Designing a minibinder for a bacterial YbhB/YbcL family protein

The target is a bacterial Raf kinase inhibitor-like protein of the YbhB/YbcL family.

Target sequence: MPRNFTPDGRNLSPPITWSDLPEGTREIAVVCSDFGAGNPPPWVHWIIYSIPATANGLPEGLPILSETAMPTELASAIQGLNGWRRPYYRGPAPPVGTPHIYHFTVYALDEPLGLGPGLDREDLLRAMDGHVIGQGDIVPIYERFGN

Starting binder sequence: DLIKYLEETKNEVLDAIKDKLYTLDELKAIILKVLEKLDGKKFSKKEAKEKSEEMLNFLFFGYNHVGSGNKKIGKQVIIRYNVDTDKYKISEIN

The two are predicted to dock like this:
Amino acid sequence: MPRNFTPDGRNLSPPITWSDLPEGTREIAVVCSDFGAGNPPPWVHWIIYSIPATANGLPEGLPILSETAMPTELASAIQGLNGWRRPYYRGPAPPVGTPHIYHFTVYALDEPLGLGPGLDREDLLRAMDGHVIGQGDIVPIYERFGN
Amino acid sequence: DLIKYLEETKNEVLDAIKDKLYTLDELKAIILKVLEKLDGKKFSKKEAKEKSEEMLNFLFFGYNHVGSGNKKIGKQVIIRYNVDTDKYKISEIN
């Protein structure tokens, strides 16, 4: 993962691109999880939900500060609580010498869920239950090494 | 076909990458050479930056097909980052 998408750099959220959304998709959610970390697993790096089905992806560097507005095309989108209980992306920093697999899962939903801010992963999964009509994963494998 | 183009480009980039450490600029340079070869033209400075960055992100994150049964595009890689030198080693799996 390029350094600027991690705490070793600027910790910007990465751009995410998706395609071929199932017919009937009304809303999209994305979760970044590390299933090799957490007690219990997974450790959550990023949650974003209420993404409009007109979006083809997420741009780099989504807002960290609550007063900073989302891009206009993502005005309805809400960043949920990561494993640090913060409403933004925090990138991989696995212990030196330990490769981790990061799942960026995209969920396609058959209706708007009307969700508010402050959901963690379990809250989001519960709210999406019975509404997921498609999903896909990107699974980068990342290791830090050196000193 | 966009999917075939992305897969061909990723495979060409991985074939050009050696078993050694690279800066991000070195990786972008390799990507740019592959893109210019496949497209049969030189890119402007602006195009070169945009296209090499897009392909670099695709190499690291992949491309998510939601409706097509999770079809993978290209080979999966392991990305190793050297915290001391700010360099990357990229290795294929499968």

Every structure here is a prediction, and every ranking is computed from those structures, not measured.

1. What happens with leucine in place of Ile78 and lysine in place of Arg80, both in the binder's first strand? The mutant ranks better than the start and becomes the current lead. Leucine keeps the contact with target Ile141, while lysine still lies against target Glu143 and Phe145 but lacks arginine's salt bridge to Glu143. That bridge appears dispensable, though the contacts don't clearly explain the gain.

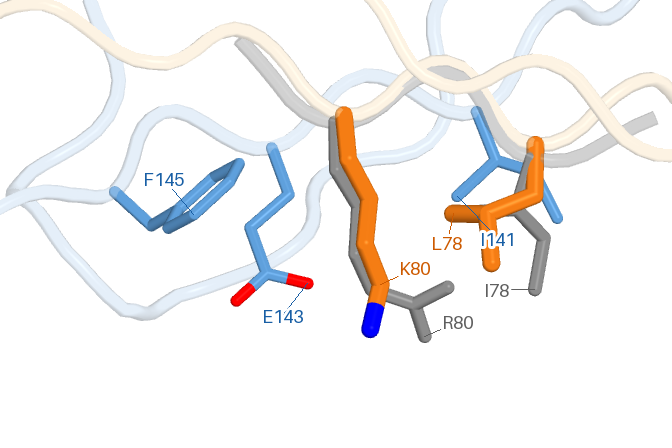
Leucine in place of Ile78 and lysine in place of Arg80, with old side chains gray, new ones orange, and target Ile141, Glu143 and Phe145 blue. These views use one predicted model apiece and draw its polar contacts as dashes; the description keeps to bonds found in a majority of the models.

2. How about glycine in place of Leu24, in the second helix, and arginine in place of Asn82, in the first strand? This pair ranks far worse. Leu24 only grazes target Pro2 in the lead, and Asn82 rests against target Phe145. The mutant cannot be placed reliably, so its contacts are unknown, although glycine may destabilize the helix.

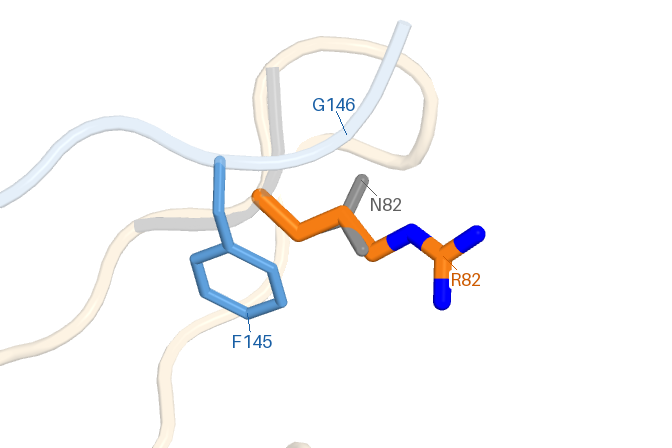
Arginine in place of Asn82, with target Phe145 and Gly146.

3. What comes of three loop changes: tyrosine in place of Phe43, asparagine in place of Tyr63 and glycine in place of Asn70? The result ranks far better, and all three carry forward. Where Tyr63 simply leans on target Thr17 and Ser19, asparagine hydrogen-bonds to both and to the backbone of Trp18. The binder's Gly62 also gains a backbone hydrogen bond to target Thr17. Binder positions 43 and 70 make little or no contact before or after, so this polar network is a plausible explanation, though no mutant isolates it.

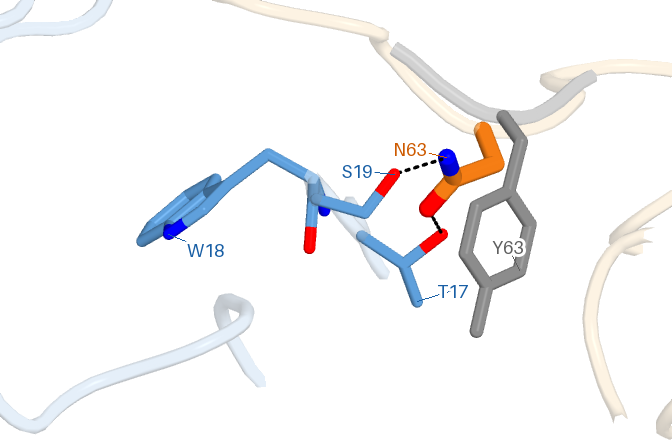
Asparagine in place of Tyr63, with target Thr17, Trp18 and Ser19.

4. How does the binder fare with tyrosine in place of both Phe61, in the third helix, and Asn63? It ranks far worse than the current lead. Tyr61 keeps phenylalanine's contacts with target Met1, Phe5, Pro14 and Phe104 and adds Pro2, but its hydroxyl may suit this greasy patch poorly. Tyr63 touches only target Thr17, and the hydrogen bonds from binder positions 62 and 63 disappear.

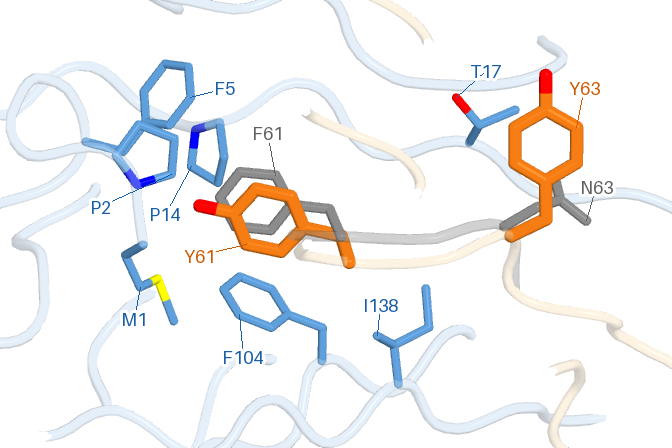
Tyrosine in place of Phe61 and Asn63, with target residues including Phe5, Thr17 and Phe104.

5. What about glutamate in place of both Lys80 and Tyr81, along the first strand? The mutant ranks far worse. Glu80 brings a negative charge close to target Glu143, which probably repels it. Glu81 keeps the backbone pairing and gains a salt bridge to target Arg144, but gives up tyrosine's contacts with target Arg3, Asp8 and Tyr142. The new bridge apparently cannot cover these costs.

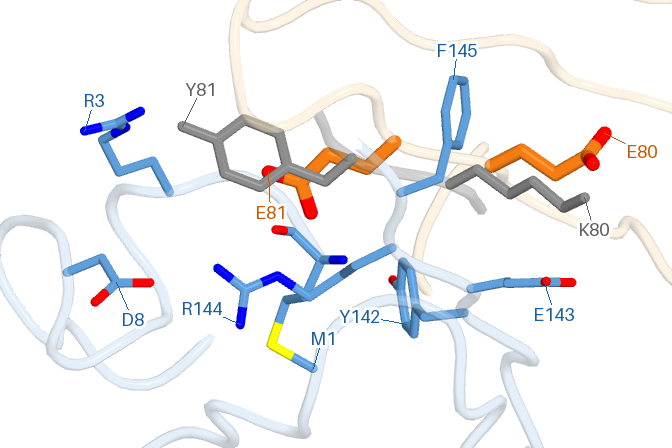
Glutamate in place of Lys80 and Tyr81, with target residues including Arg3, Tyr142, Glu143 and Arg144.

6. Does it help to have lysine in place of Phe60, in the third helix, and threonine in place of the loop's Asp84? No, the design ranks far worse. In the lead, Phe60 covers target Met1 and Pro2, and Asp84 hydrogen-bonds to the backbone of target Asn147. No trustworthy complex emerges for the mutant, but a charge may be a poor substitute for that nonpolar ring.

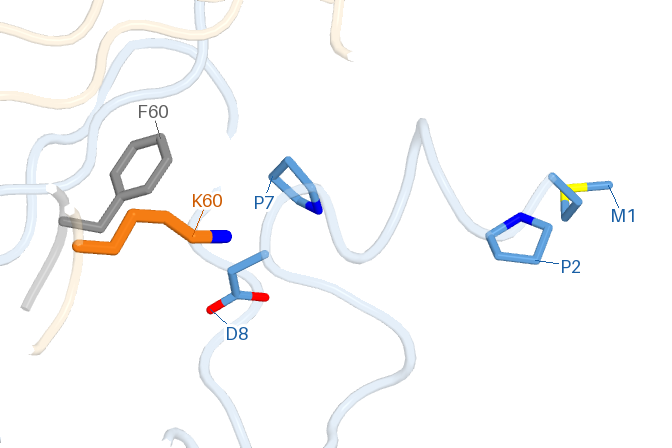
Lysine in place of Phe60, with target Met1, Pro2, Pro7 and Asp8.

7. What follows from alanine in place of Phe61 and leucine in place of Gly70? Together they rank far worse. Alanine reaches only target Phe5, abandoning Met1, Pro14 and Phe104, and the neighbouring binder loop loses hydrogen bonds to target Thr17. Leu70 finds new contacts at target Pro22, Gly134 and Gln135, seemingly too little to offset the missing ring.

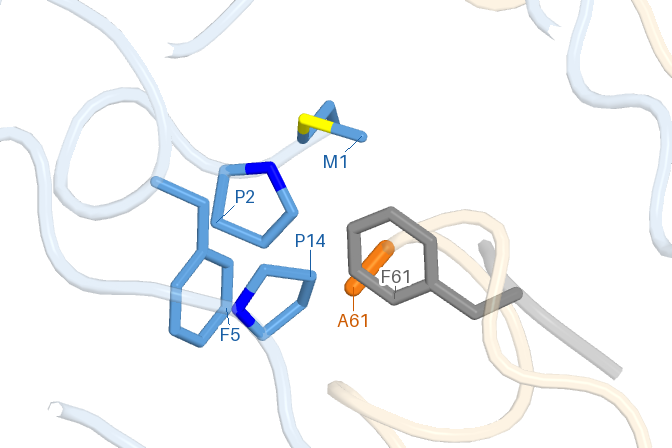
Alanine in place of Phe61, with the old binder laid onto the new pose beside target Met1, Pro2, Phe5 and Pro14.

8. How do asparagine in place of Val66, threonine in place of Gly69 and leucine in place of Lys80 perform? They rank far worse, with no dependable placement on the target. The lead's Val66 reaches from a loop into a pocket lined by target Trp18, Leu21, Val106 and Ala108, which probably disfavors a polar amide. Gly69 only brushes target Gln135 and Lys80 meets target Glu143 and Phe145, but either of those changes could also contribute.

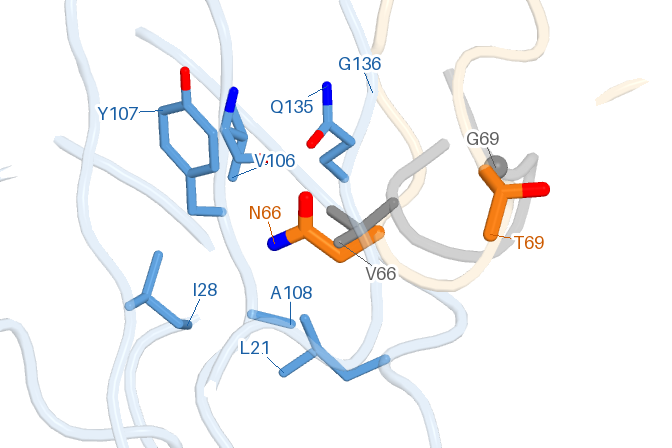
Asparagine in place of Val66 and threonine in place of Gly69, with target residues including Leu21, Val106 and Gln135.

9. What if that loop has phenylalanine in place of Asn63 and alanine in place of Gly67? This mutant ranks far worse. Ala67 preserves the backbone hydrogen bond to target Asp20. Phe63 still lies along target Thr17, Trp18 and Ser19, but its ring cannot supply asparagine's hydrogen bonds. Binder Gly62 and His65 lose bonds to the same stretch, suggesting a wider disturbance.

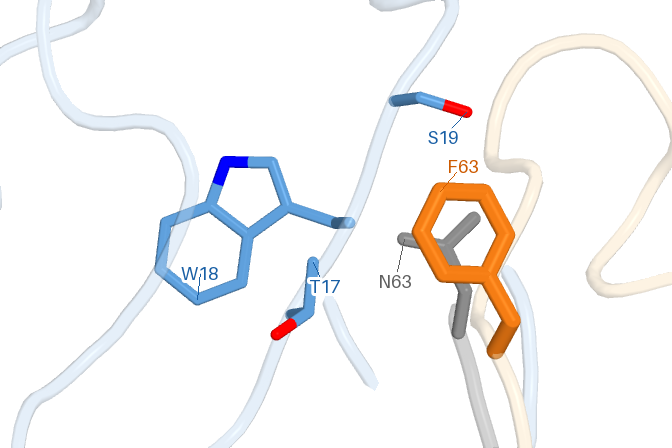
Phenylalanine in place of Asn63, with target Thr17, Trp18 and Ser19.

10. Where does a mutant land with arginine in place of Phe60 and glutamate in place of Ile93, near the binder's C-terminus? It ranks far worse. Both changes put charge where the lead makes nonpolar contacts, Phe60 with target Met1 and Pro2, and Ile93 with target Ile141. That mismatch is a reasonable guess at the cause, but the modelled complex is too uncertain to confirm it.

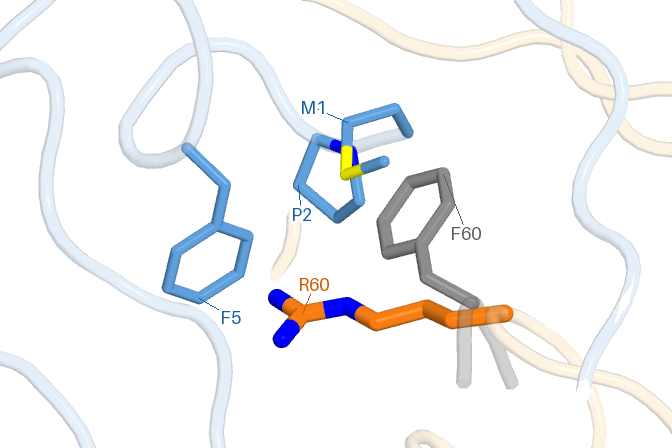
Arginine in place of Phe60, with target Met1, Pro2 and Phe5.

11. What about phenylalanine in place of Ile79, in the first strand, and valine in place of Ile93? The pair ranks better and gives the new current lead. Phe79 retains the backbone bonds to target Ile141 and Glu143 and the contacts with Met1 and Tyr142, and now reaches Pro2. Val93 still touches target Ile141, while binder Phe60 gains target Pro140, Ile141 and Tyr142. Together the changes may let this hydrophobic cluster fit more closely.

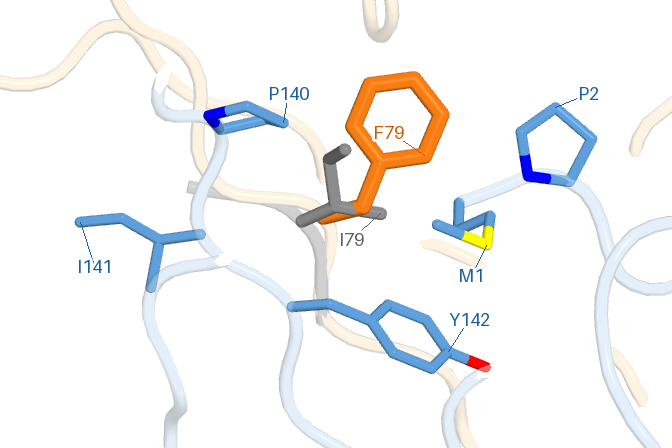
Phenylalanine in place of Ile79, with target Met1, Pro2, Pro140, Ile141 and Tyr142.

12. What is the effect of methionine in place of Asn57, in the third helix, and isoleucine in place of Val66? The design ranks far worse. Methionine meets target Phe5 and Pro15 as asparagine does. Ile66 adds target Pro22 but loses a backbone bond to Gln135, and binder Phe60 lets go of target Pro140 through Tyr142. Despite some new contacts elsewhere, the added bulk may shift how the binder sits.

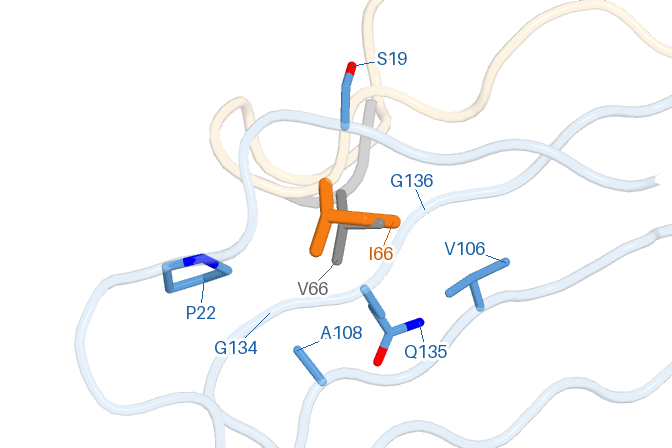
Isoleucine in place of Val66, with target residues including Pro22, Val106 and Gln135.

13. How do arginine in place of Gln76 and tyrosine in place of Val77 fare, where the first strand begins? They rank worse. Arg76 still touches target Val139 and Ile141 but lacks glutamine's hydrogen bond to the Val139 backbone. Tyr77 only skims target Ile141, losing valine's backbone bond to it, so this end of the strand pairing seems to fray.

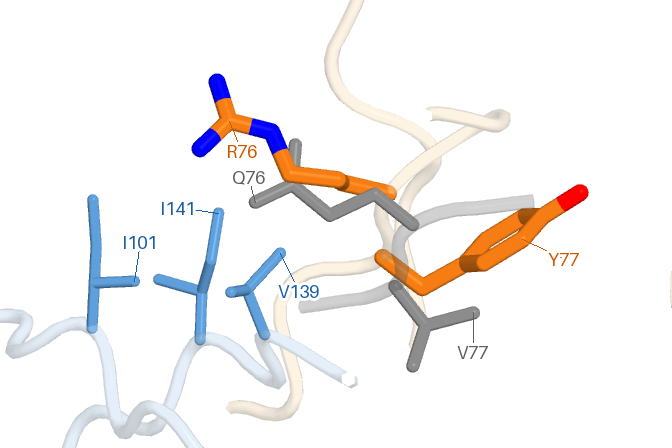
Arginine in place of Gln76 and tyrosine in place of Val77, with target Ile101, Val139 and Ile141.

14. What does methionine in place of Asn57 do alongside phenylalanine in place of Asn63? The combination ranks far worse. Met57 keeps the contacts with target Phe5 and Pro15, whereas Phe63 rests on target Thr17 and Ser19 without hydrogen bonding. Binder Gly62 also loses its bond to target Thr17. Every aromatic tried at binder position 63 lacks this network, which points to a preference for a small polar group.

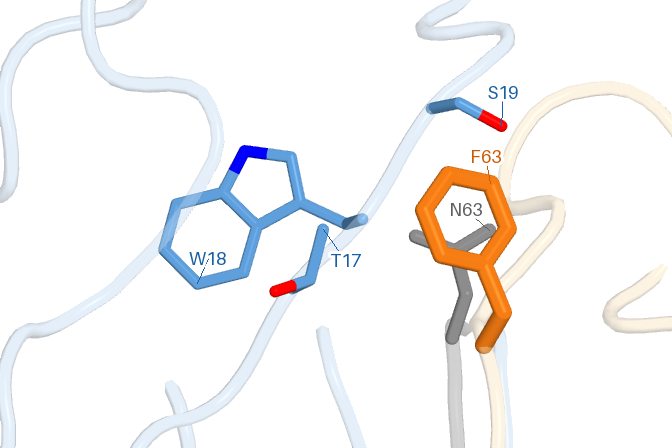
Phenylalanine in place of Asn63, beside target Thr17, Trp18 and Ser19.

15. What results from arginine in place of Phe58, isoleucine in place of Val66 and isoleucine in place of Phe79? This mutant ranks far worse. In the third helix, Phe58 hardly reaches target Thr17, and arginine finds no consistent partner. Ile66 again loses the backbone bond to target Gln135, Ile79 loses target Pro2, and binder Phe60 loses target Pro140 and Ile141. Any of the three changes could be responsible.

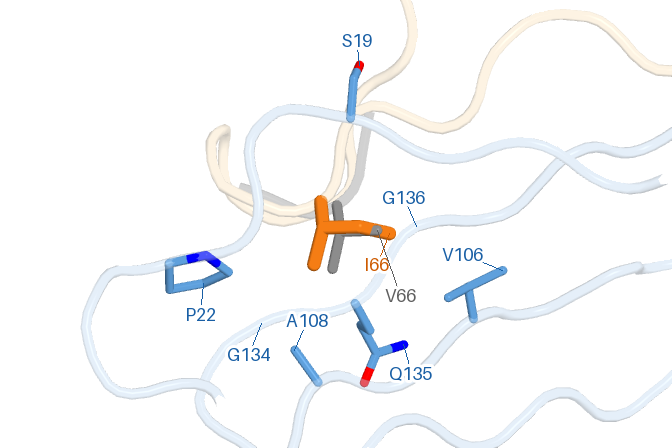
Isoleucine in place of Val66, with target residues including Ser19, Val106 and Gln135.

16. How about tyrosine in place of Phe61 with lysine in place of Phe79? The pair ranks far worse, and the prediction settles on no convincing arrangement. In the lead both rings touch target Met1, with Phe61 also against target Phe104 and Phe79 against target Tyr142. A hydroxyl and a charge probably fit poorly in such nonpolar surroundings.

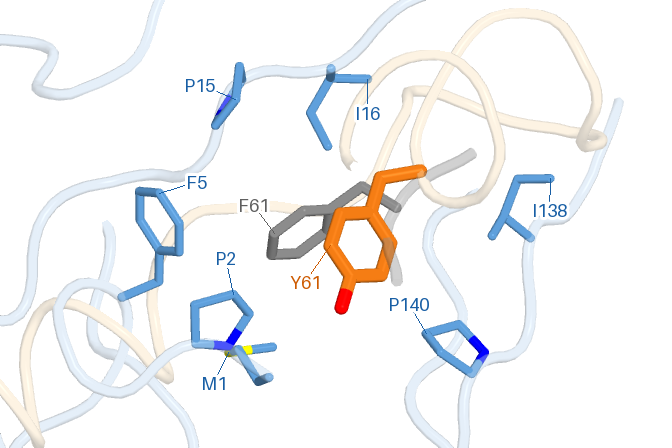
Tyrosine in place of Phe61, with the mutant laid onto the earlier design's pose near target Met1, Phe5 and Pro140.

17. What happens with asparagine in place of Val66 and tryptophan in place of Gln76? The result ranks far worse. Asn66 touches only target Gly136, giving up valine's hydrophobic pocket and its backbone bonds to target Ser19 and Gln135. Trp76 stays against target Val139 and Ile141 but loses the hydrogen bond to Val139. The binder loop appears less well anchored at both points.

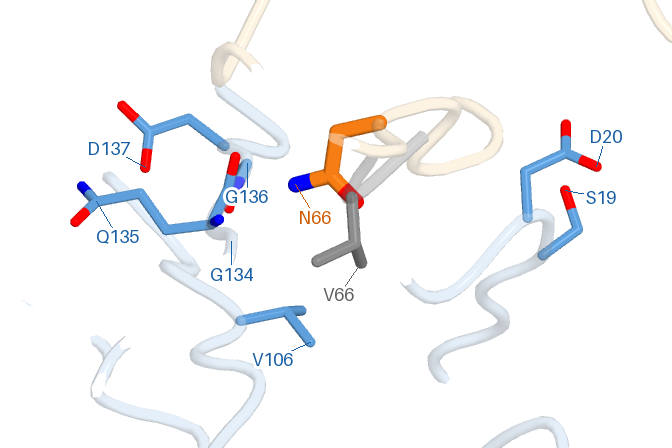
Asparagine in place of Val66, with target residues including Ser19, Val106, Gln135 and Gly136.

18. What comes of serine in place of Gly62 and leucine in place of Val77? The mutant ranks far worse. Leu77 keeps the backbone bond to target Ile141, but Ser62 loses glycine's bond to target Thr17 and merely grazes Ile138. Binder Phe60 and Phe79 also shed contacts. Glycine may permit a turn out of the third helix that serine makes less easily.

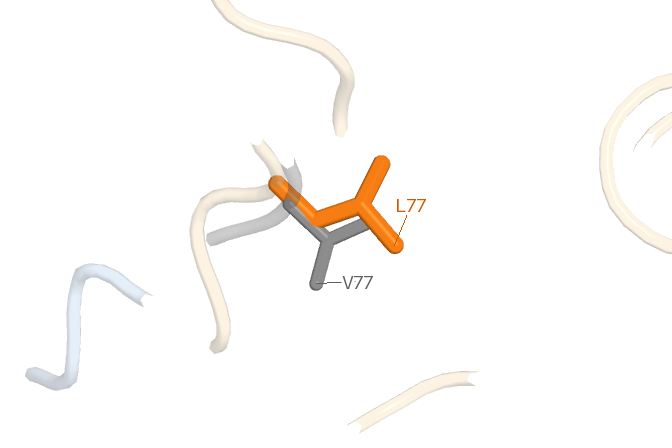
Leucine in place of Val77, with no target residue near enough to be drawn.

The best design overall is mutant 11, which ranks far better than the start. It carries Tyr43, Asn63, Gly70, Leu78, Phe79, Lys80 and Val93.

Final binder sequence: DLIKYLEETKNEVLDAIKDKLYTLDELKAIILKVLEKLDGKKYSKKEAKEKSEEMLNFLFFGNNHVGSGGKKIGKQVLFKYNVDTDKYKISEVN

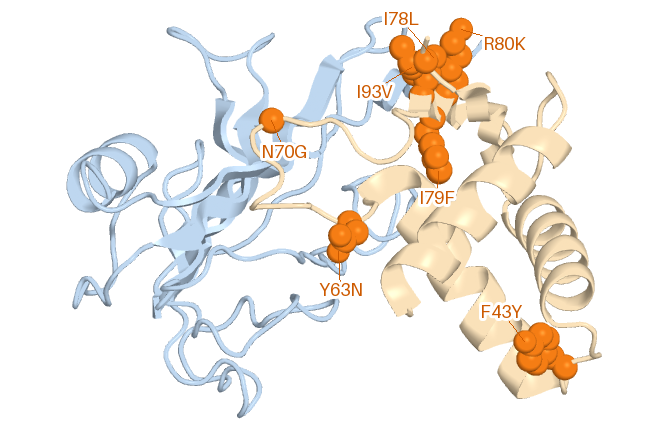
The whole final complex, with the target pale blue, the binder pale orange, and side chains that differ from the start as orange spheres.

The predictions favor a binder with three features, inferred from changes that always come in groups. The first is a strand whose backbone pairs with target Ile141, Glu143 and Phe145 through binder positions 77, 79, 81 and 83. Glutamine at 76 adds a hydrogen bond at one end, and tyrosine at 81 reaches target Arg3, Asp8 and Tyr142.

The second is a nonpolar aromatic cluster. Phenylalanines at binder positions 60, 61 and 79 cover the target's Met1, Pro2 and Phe5, along with Phe104 and Pro140 through Tyr142.

The third is a loop that hydrogen-bonds along target Thr17 through Asp20. Here the predictions favor glycine at binder position 62, asparagine at 63 and a compact hydrophobic valine at 66. Binder Asn64 and His65 also contribute hydrogen bonds, though neither is varied.

On the binder, the rankings argue against charged, polar or small residues in the aromatic cluster, rings at 63, asparagine or even isoleucine at 66, and acidic residues facing target Glu143. They also disfavor added bulk that comes at the expense of backbone hydrogen bonds.